The target is a glycoside hydrolase family 5 domain-containing protein from Chloroflexota, and its sequence, which may be one domain of the full protein, is: MPADKFVRGMYAAGGAPYFDAMGVNAPGYFNPPEKSPDETEKDPQLKARWVTFRHVEDIRKIMIENGDADKQIAILEMGWTTDQVNPTYSWYAVTEEQQAEYLVRAYQWAKQNWQPWIGLMSSIYIAEYSWSEKDEQYWYAITRPSFPEPDLRPAYHALKNMPK
The binder is a minibinder of 69 residues, and its starting sequence is: RRRRIRVVRTGNSVFELFKDDDDFYVFVLSDRDDDGNERVFYAVSRRVRIGGRRVRFLSLRFFSRRRRR

Predicted structure:
């Protein structure tokens, strides 16, 4: 079920009094962070609003329509996978360079366009040393698992050096 | 024990809101797809601490959870 259908149903059932803020995931798939849900919906190969980082804007619109403009959205997980190995994920994998670039641009987009309703934005992940190439998390991570210190991918450096 | 506090029925859909003993809420949506199969989705709202404040945070991460048996 798309998140927007669930959220509309929750409001129709009178759910607003039972939460103060909303947490969502905002994966980018293979799309640049600025690509709109309207563009992905019209794309004959995608035909879906949810395959973009900006799908969270659909959720925000629903919240406004239901009187919850004062409630914030936090992004619990966001990122781009580099998994060229697992067929479940490889159809939307990006390069490590794209992962780095897109993560920085996603934060810039939010800073420019999502104030004041966007709260915490958590990009995924710092690798745990128990992770391997078999784990989905391994390919989203901005570091590689290692002990005592993780190996740093291009995305780690890009986020660390991002203008504040 | 989970206590049901709201039920709304709309067409083929049922939306339920439960309060659990640990001061969190469970939102359950049951609907019927185009093939007549019933589907169940849920999300949880639980208290978390953000910036020293306690807020009830509704997480939509439910879309990755497996159905109950």
């Amino acid at each position: 079920m798309p998140a927007d259908k669930f959220v509309r149903g929750m409001y129709a059932a009178g759910g607003a009094p039972y939460f103060d803020a909303m947490g969502v995931n905002a994966p980018g798939y293979f799309n640049p962070p600025e690509k709109s849900p309207d563009e992905t919906e019209k794309d004959p190969q995608l035909k879906a609003r949810w395959v973009t980082f900006r799908h969270v804007e659909d959720i925000r619109k629903i919240m406004i329509e239901n009187g919850d403009a004062d409630k914030q959205i936090a992004i619990l997980e966001m990122g781009w996978t580099t998994d060229q190995v697992n067929p479940t994920y490889s159809w939307y994998a990006v390069t490590e360079e794209q992962q780095a670039e897109y993560l920085v641009r996603a934060y810039q987009w939010a800073k420019q366009n999502w104030q004041p309703w966007i709260g915490l934005m958590s990009s995924i992940y710092i690798a745990e040393y128990s992770w391997s190439e078999k784990d989905e998390q391994y390919w989203y991570a901005i570091t590689r698992p290692s002990f005592p210190e993780p190996d740093l991918r291009p995305a780690y450096h890009a986020l660390k050096n991002m203008p504040k | 024990r989970r206590r049901r506090i709201r039920v709304v029925r709309t067409g083929n859909s049922v939306f339920e809101l439960f309060k659990d003993d640990d001061d969190f809420y469970v939102f359950v949506l049951s609907d019927r797809d185009d093939d007549g199969n019933e589907r169940v989705f849920y999300a949880v709202s639980r208290r978390v601490r953000i910036g020293g404040r306690r807020v009830r945070f509704l997480s939509l991460r439910f879309f990755s959870r497996r159905r109950r048996r």

Enzymes of this family typically cleave the bonds between sugars. The site considered here lies largely at the target's N-terminal end. It takes in Met1 and Pro2, a helical stretch that includes Lys5, Phe6, Gly9, Met10 and Ala13, the loop through Tyr18, Phe19 and Asp20, and the strand from Ala21 to Asn25. Further loops contribute Pro27, Tyr29, Trp50, Leu76 and Tyr89 to Tyr92. The surface is therefore mostly greasy and aromatic, with several very small residues and a few isolated charges, among them Lys5, Asp20 and Glu136. The binder is built mainly from five strands, and both of its ends are rich in arginine. None of the binders discussed here has been made or tested in a laboratory: structures and effects on binding alike are computed. For the starting design, the modelled placement on the target is too uncertain for contacts to be read from it. It serves as the first reference, and each variant is compared with the best design so far.

The first variant is A43L + L58K, which places a larger greasy side chain on the binder's fourth strand and a positive charge on its fifth. The contacts of the old Ala43 and Leu58 cannot be stated reliably. Scoring of A43L + L58K against the target places it below the reference in predicted binding. The variant has no dependable placement either, so the contacts give no reason, and the two swaps cannot be separated. The starting design remains the reference.

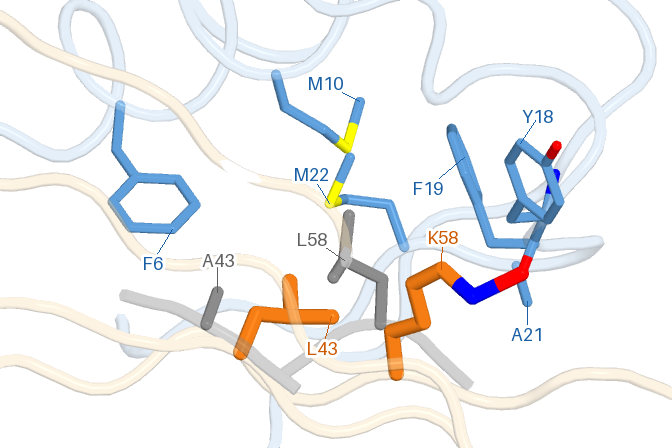
A43L + L58K on the binder, with the old side chains in gray, the new ones in orange and target residues including Phe6, Met10, Phe19 and Met22 in blue. Here and below, any dashes link polar atoms that lie close in one sampled model; the description keeps to bonds found in a majority of the models.

The next variant, G51L, changes a glycine in the loop between the binder's fourth and fifth strands. Again, nothing certain can be said of what Gly51 touches. Here G51L is predicted to lower binding, and the reference stays as it was. No reliable contact appears for Leu51. One possible reason lies within the binder itself, since glycine allows a loop backbone more freedom than leucine does.

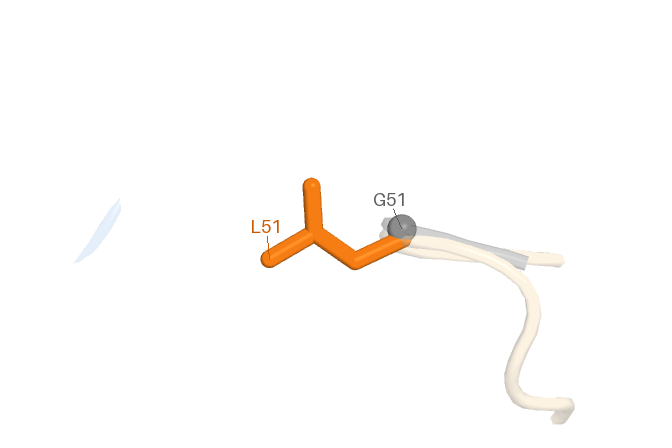
G51L in the binder's loop, with no target residue close enough to be drawn.

F57M exchanges an aromatic ring on the binder's fifth strand for a slimmer, flexible side chain. The contacts of Phe57 are not known with confidence. Annotation for F57M: predicted affinity-enhancing. The variant becomes the new reference, and its placement can now be read: the binder's Met57 lies against Ala21, Gly23 and Ala74 of the target. These are small residues, and a slim side chain probably suits them better than a bulky ring.

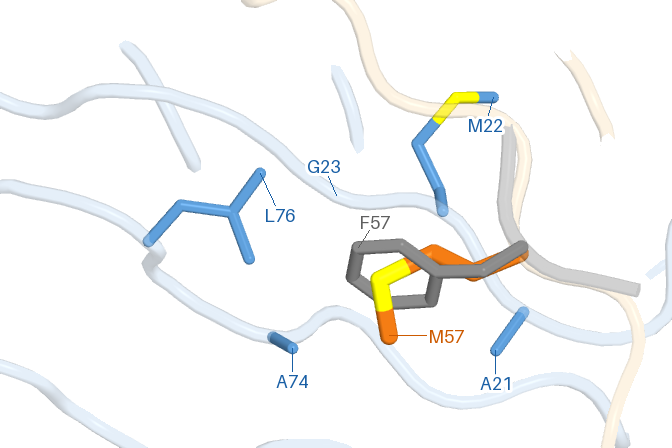
F57M on the binder's fifth strand, beside target residues Ala21, Gly23, Ala74 and Leu76.

R56L concerns the neighboring position. In the reference, the binder's Arg56 forms a salt bridge with the target's Asp20, its side chain hydrogen-bonds to the backbone of Pro17, and it rests against Tyr18, Phe19 and Asp20. Its own backbone also bonds to Asp20 and pairs with the backbones of Asp20 and Ala21. Scoring of R56L against the target places it below the reference in predicted binding, so the swap is not kept. The placement is no longer reliable, and no contact can be assigned to Leu56. A likely factor is that leucine offers no polar group beside the charged Asp20.

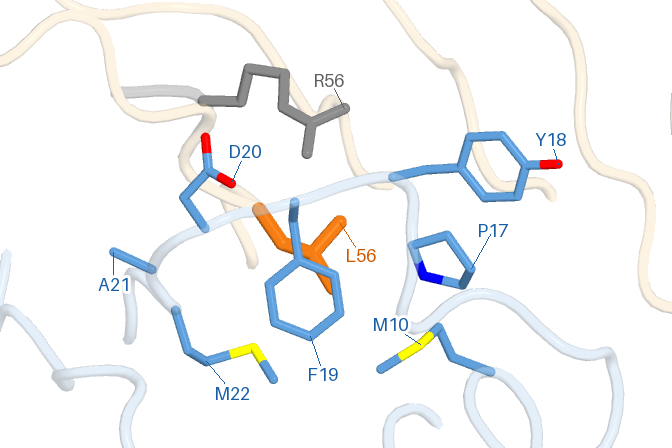
R56L laid onto the earlier design's pose, near target residues Pro17, Tyr18, Phe19 and Asp20.

F41Q swaps a ring on the binder's fourth strand for a polar side chain. Phe41 sits against the target's Met1 and Phe6. Here F41Q is predicted to keep binding steady, at about the level of the reference, which is retained. Gln41 still covers Met1 and Phe6, although the binder's Met57 loses its contact with Ala21. Glutamine is probably long enough to stand in for the ring at this spot.

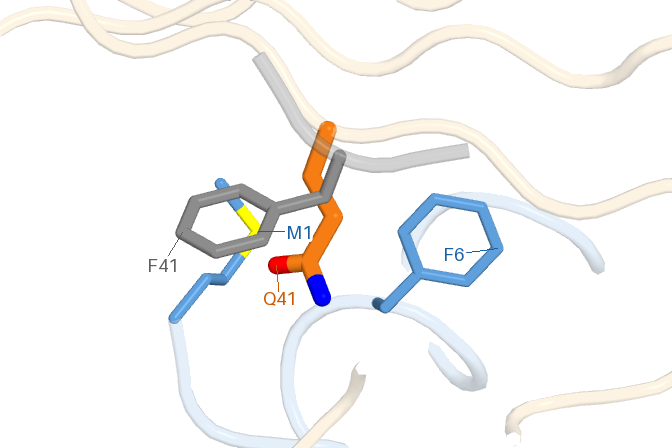
F41Q on the binder's fourth strand, facing target residues Met1 and Phe6.

I5V + M57F + F63R combines three swaps. In the reference, the binder's Ile5 grazes Tyr18, Met57 lies against Ala21, Gly23 and Ala74, and Phe63 lightly meets Met1. Annotation for I5V + M57F + F63R: predicted affinity-reducing. The reference is unchanged. No dependable contacts remain for any of the three new residues. The return of a bulky ring at position 57, facing small target residues, may contribute, but the other two swaps could matter as well.

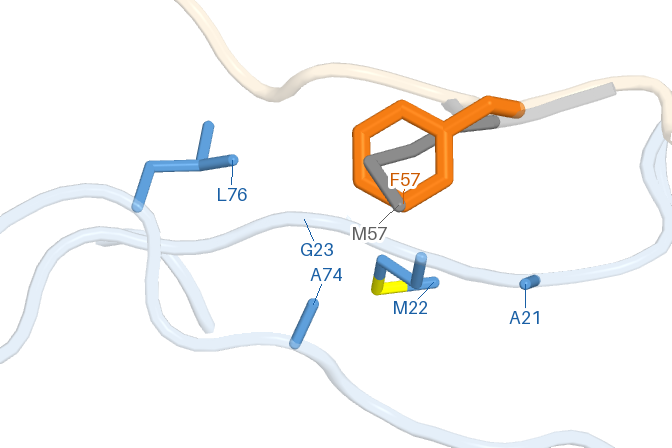
M57F, from the variant I5V + M57F + F63R, near target residues Ala21, Gly23, Ala74 and Leu76.

Y25H affects the binder's third strand, where Tyr25 stacks against the target's Tyr18. Scoring of Y25H against the target places it below the reference in predicted binding, and the tyrosine is kept. His25 still meets Tyr18. Elsewhere, the binder's Phe15 loses Met10 and Met57 loses Ala21, while Arg39 no longer sits near the like-charged Lys5. The smaller, more polar ring of histidine may cover Tyr18 less well.

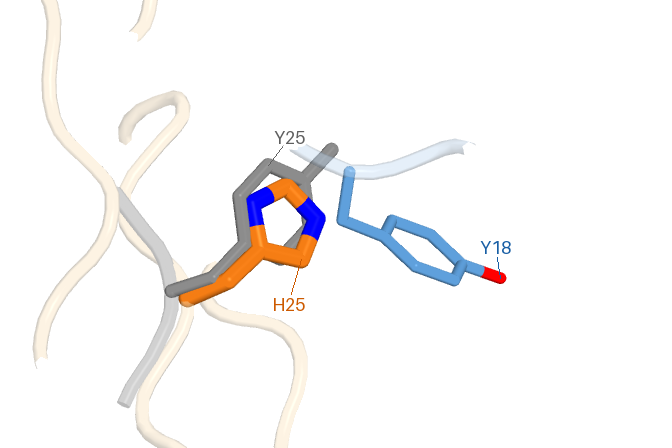
Y25H on the binder's third strand, beside the target's Tyr18.

R6E + V8Y + R56L changes two positions on the first strand and one on the fifth. The binder's Arg6 brushes Ala13, Gly14 and Tyr18 of the target, and Val8 covers Ala13. Arg56 has the bonds to Pro17 and Asp20 described above, along with its contacts to Tyr18 and Phe19. Here R6E + V8Y + R56L is predicted to lower binding, so the reference stands. The binder also moves on the target. Leu56 now meets Met10, Phe19 and Met22, and its backbone pairs with Ala21 and Gly23 instead of Asp20 and Ala21. Glu6 grazes Ala13 and Tyr18, while Tyr8 covers Ala12 and Ala13. Arg53 and Arg54 take up places near Asp20, Pro17 and Tyr18, but Met57 loses all three of its small partners. Leucine's preference for greasy neighbors may favor the move, although the three swaps cannot be told apart.

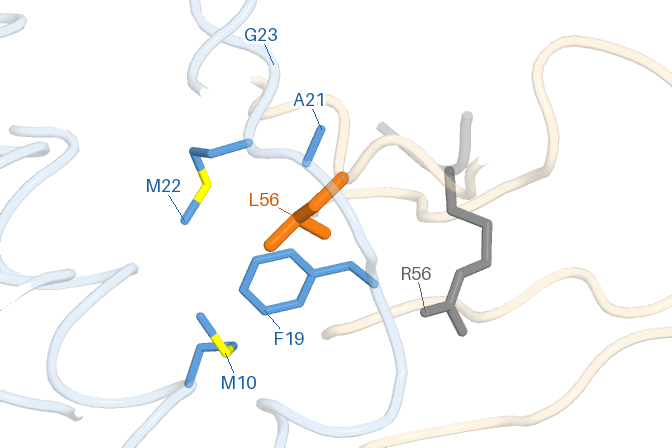
R56L, from the variant R6E + V8Y + R56L, with the old binder laid onto the new pose near target residues Met10, Phe19, Met22 and Gly23.

I50Y puts an aromatic, polar-tipped side chain at the end of the binder's fourth strand, where Ile50 has no lasting contact with the target. Annotation for I50Y: predicted affinity-neutral. The reference is kept. Tyr50 gains a hydrogen bond to the target's Gln72 and rests against Ala74. The contacts do not show why these additions bring no predicted benefit.

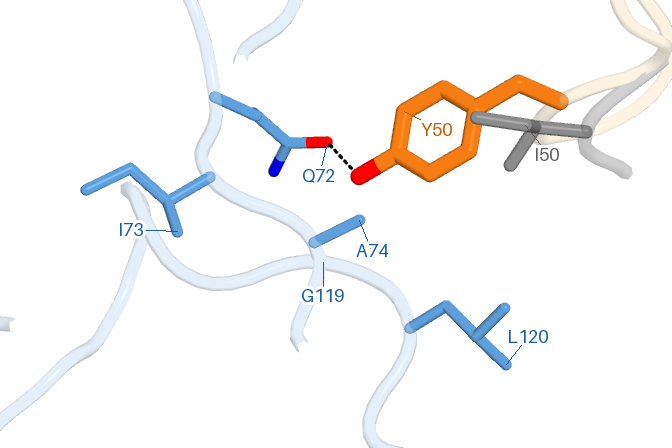
I50Y at the end of the binder's fourth strand, near target residues Gln72, Ala74 and Leu120.

F27Y + Y42T + R67I makes three swaps at once. The binder's Phe27 covers Phe6, Met10 and Gly15 of the target, Tyr42 only skims Phe6, and Arg67 has no stable partner. Scoring of F27Y + Y42T + R67I against the target places it above the reference in predicted binding, and all three swaps are carried forward. Tyr27 keeps its predecessor's contacts and adds a side-chain hydrogen bond to the backbone of Gly15. Ile67 settles on Trp50, and Thr42 has no lasting contact. Ile5 now rests on Tyr18, whereas Met57 loses Ala21 and Arg61 loses a salt bridge with Glu77. The tyrosine's added polar group and the greasy match at Trp50 are both plausible contributors, but neither is isolated.

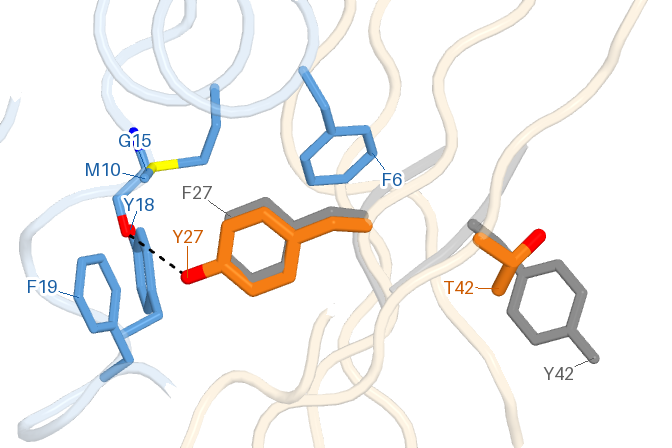
F27Y + Y42T on the binder, near target residues Phe6, Met10, Gly15 and Tyr18.

L29I + R61E pairs a subtle change of shape with a reversal of charge. The binder's Leu29 lies on Met1 and Phe6 of the target, and Arg61 lies along Leu76. Here L29I + R61E is predicted to lower binding, and neither swap is kept. Ile29 retains Met1 and Phe6 and also reaches Gly9, while Glu61 still meets Leu76. Met57 gains Leu76, and Phe15 loses Phe6. The new negative charge in the neighborhood of the target's Glu77 may be unfavorable, though the effect of L29I cannot be excluded.

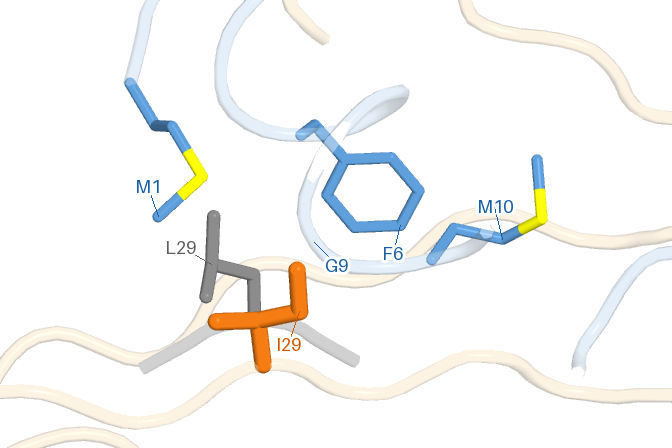
L29I, from the variant L29I + R61E, near target residues Met1, Phe6, Gly9 and Met10.

D31A + S59G trims two side chains. The binder's Asp31 forms a salt bridge with the target's Lys5, and Ser59 has slight contact with Gly23 and Leu76. Annotation for D31A + S59G: predicted affinity-neutral. The reference does not change. Ala31 has no steady contact, and Gly59 touches what the serine touched. Elsewhere, Phe63 gains Pro27, Ser64 gains Trp50 and Arg65 gains Tyr89, while Leu60 loses Val24. These gains may offset the lost salt bridge.

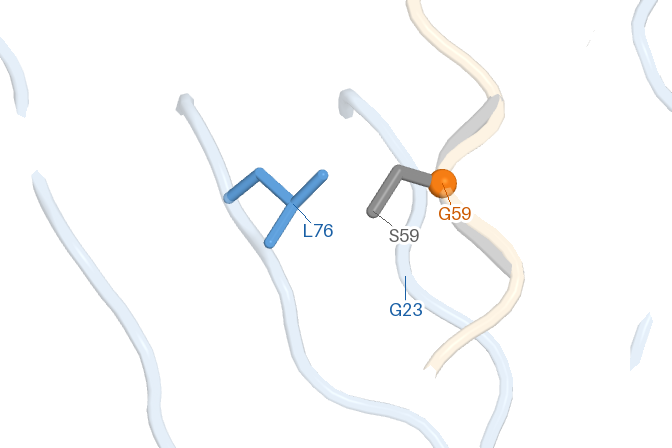
S59G, from the variant D31A + S59G, near target residues Gly23 and Leu76.

R56Q exchanges a charged side chain for a neutral polar one. Arg56 of the reference still has its salt bridge with Asp20, its side-chain bond to the backbone of Pro17, its contacts with Tyr18, Phe19 and Asp20, and its backbone bonds to Asp20 and Ala21. Scoring of R56Q against the target places it above the reference in predicted binding, and it becomes the new reference. Gln56 stays against Phe19 and Asp20 and keeps the backbone pairing with Asp20 and Ala21, but the salt bridge and the bond to Pro17 are gone. Met57 regains Ala21 and Phe63 reaches Pro27, while Leu60 loses Val24. The contacts do not fully explain the gain; it suggests only that a full charge is not needed here.

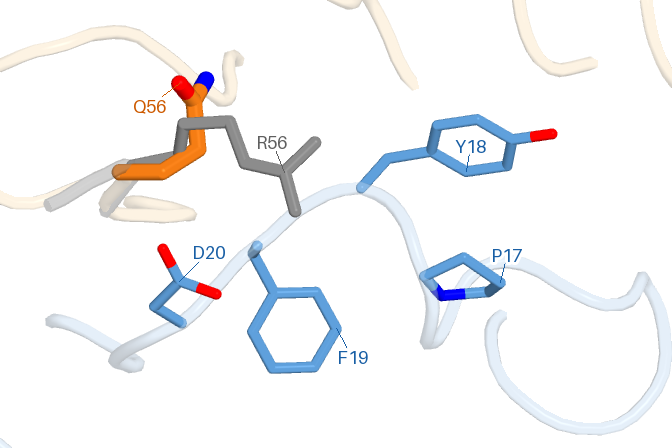
R56Q on the binder's fifth strand, near target residues Pro17, Tyr18, Phe19 and Asp20.

Q56L then replaces that glutamine, with its contacts to Phe19 and Asp20 and its backbone pairing, by a purely greasy side chain. Here Q56L is predicted to lower binding by a large margin, and Gln56 is retained. The binder shifts again: Leu56 meets Met10, Phe19 and Met22, and its backbone pairs with Ala21 and Gly23. Arg54 takes over near Pro17, Phe19 and Asp20. Leu29 loses Met1, and Met57 loses Ala21 and Gly23. Leucine probably fits poorly beside Asp20 and better among the greasy residues it moves to, at the expense of contacts elsewhere.

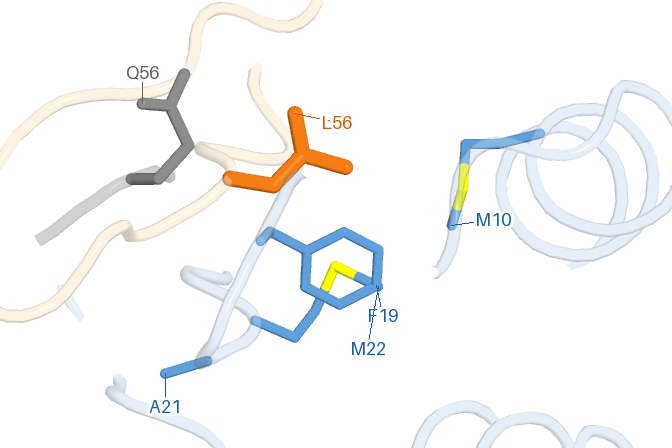
Q56L, with the old binder laid onto the new pose, near target residues Met10, Phe19, Ala21 and Met22.

L17I + L29Y + Q56L includes the same swap with two others. In the reference, the binder's Leu17 rests on Tyr18, Leu29 covers Met1 and Phe6, and Gln56 holds its place by Phe19 and Asp20. Annotation for L17I + L29Y + Q56L: strongly affinity-reducing, as predicted. The reference stays in place. No reliable contacts can be assigned to the new residues. The loss of a polar group beside Asp20 may again play a part, but the shares of the other two swaps are unknown.

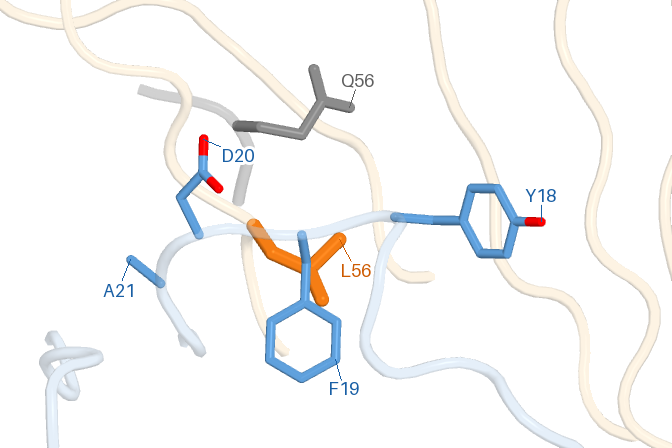
Q56L, from the variant L17I + L29Y + Q56L, laid onto the earlier design's pose near target residues Tyr18, Phe19, Asp20 and Ala21.

F62I shortens a greasy side chain in the binder's C-terminal loop. Phe62 covers Met1, Ala3 and Phe6 of the target. Scoring of F62I against the target places it below the reference in predicted binding, so the phenylalanine remains. Ile62 meets Ala3 and Asn25 but no longer Met1 or Phe6, and the neighboring Phe63 loses Pro27. The smaller side chain, without a ring, probably covers less of this greasy patch.

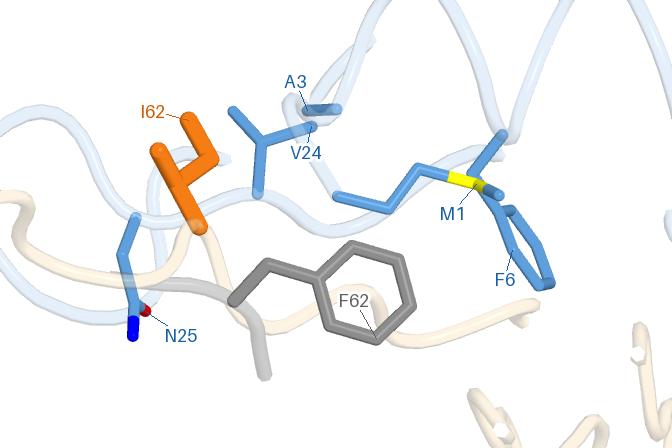
F62I in the binder's C-terminal loop, near target residues Met1, Ala3, Phe6 and Asn25.

V8H + L29Y + N37D spans three strands. The binder's Val8 sits on Ala13, Leu29 covers Met1 and Phe6, and Asn37 has no lasting contact. Here V8H + L29Y + N37D is predicted to lower binding by a large margin, and the reference is unchanged. His8 touches Ala12 and Ala13, while Tyr29 and Asp37 have no steady partner. Leu17 moves from Tyr18 to Ala13, Lys19 and Phe24 approach Tyr18, Tyr25 leaves it, and Phe15 loses Ala13. Losing the greasy cover over Met1 and Phe6 is a plausible cause, though not an isolated one.

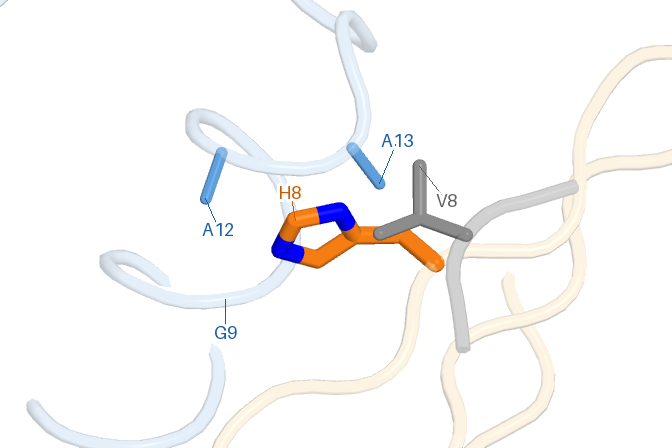
V8H, from the variant V8H + L29Y + N37D, near target residues Gly9, Ala12 and Ala13.

L58V + S64D joins a smaller greasy side chain on the fifth strand to a new negative charge in the C-terminal loop. The binder's Leu58 lies against Met10 and Phe19, with its backbone paired to Ala21 and Gly23. Ser64 rests on Trp50, and its backbone bonds to Tyr29. Annotation for L58V + S64D: predicted affinity-enhancing. Both swaps enter the reference. Val58 keeps its predecessor's contacts and adds Met22. Asp64 keeps Trp50 and the backbone bond to Tyr29, while its side chain touches Met1 and hydrogen-bonds to that residue's backbone. The backbone of Phe62 also gains a bond to Asn25. The added polar contact at Met1 may help, but the two swaps are not separated.

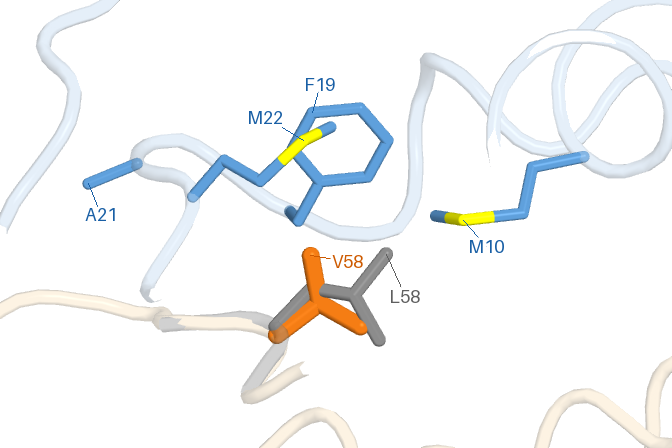
L58V, from the variant L58V + S64D, near target residues Met10, Phe19, Ala21 and Met22.

This variant is the best design overall. It carries F27Y, Y42T, R56Q, F57M, L58V, S64D and R67I, and its predicted binding is far better than that of the starting design. Its sequence is: RRRRIRVVRTGNSVFELFKDDDDFYVYVLSDRDDDGNERVFTAVSRRVRIGGRRVQMVSLRFFDRRIRR

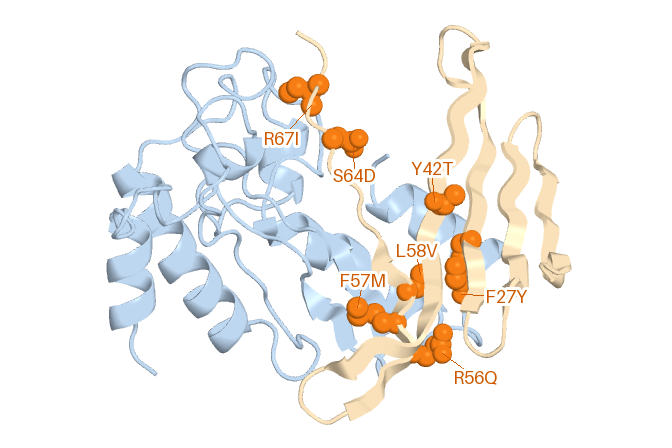
The whole final complex, with the target in pale blue, the binder in pale orange and the side chains that differ from the start shown as orange spheres.

Taken together, the predictions favor a binder whose fifth strand pairs with the target's strand at Ala21 to Gly23, with side chains matched closely to their neighbors. Position 56, beside Asp20, favors a neutral polar side chain. Glutamine is preferred to arginine there, and leucine falls below the reference in every variant that contains it, twice as the only swap. Position 57 favors slim methionine over phenylalanine against small target residues. At position 58, valine suits the greasy patch of Met10, Phe19 and Met22, though it arrived together with Asp64; lysine there appears only in a poorer pair.

Around Tyr18, Phe6 and Met1, the predictions favor broad greasy or aromatic cover: tyrosine over histidine at 25 and phenylalanine over isoleucine at 62. Leucine at 29 is best left alone, since each variant that replaces it does worse, although always alongside other swaps. Tyrosine at 27, isoleucine at 67 and aspartate at 64 are supported only as parts of successful combinations. Positions 41 and 50 appear tolerant of the single swaps tried, and the salt bridge from Asp31 to Lys5 seems dispensable, at least when Ser59 is changed too.

What to avoid, on this evidence, is leucine beside Asp20, a bulky ring against Ala21 and Gly23, and leucine in place of Gly51. More tentatively, a negative charge at position 61 is also best avoided. An added contact is not a sufficient guide in itself: Tyr50 gains two without any predicted benefit, while Gln56 gives up a salt bridge and is still preferred.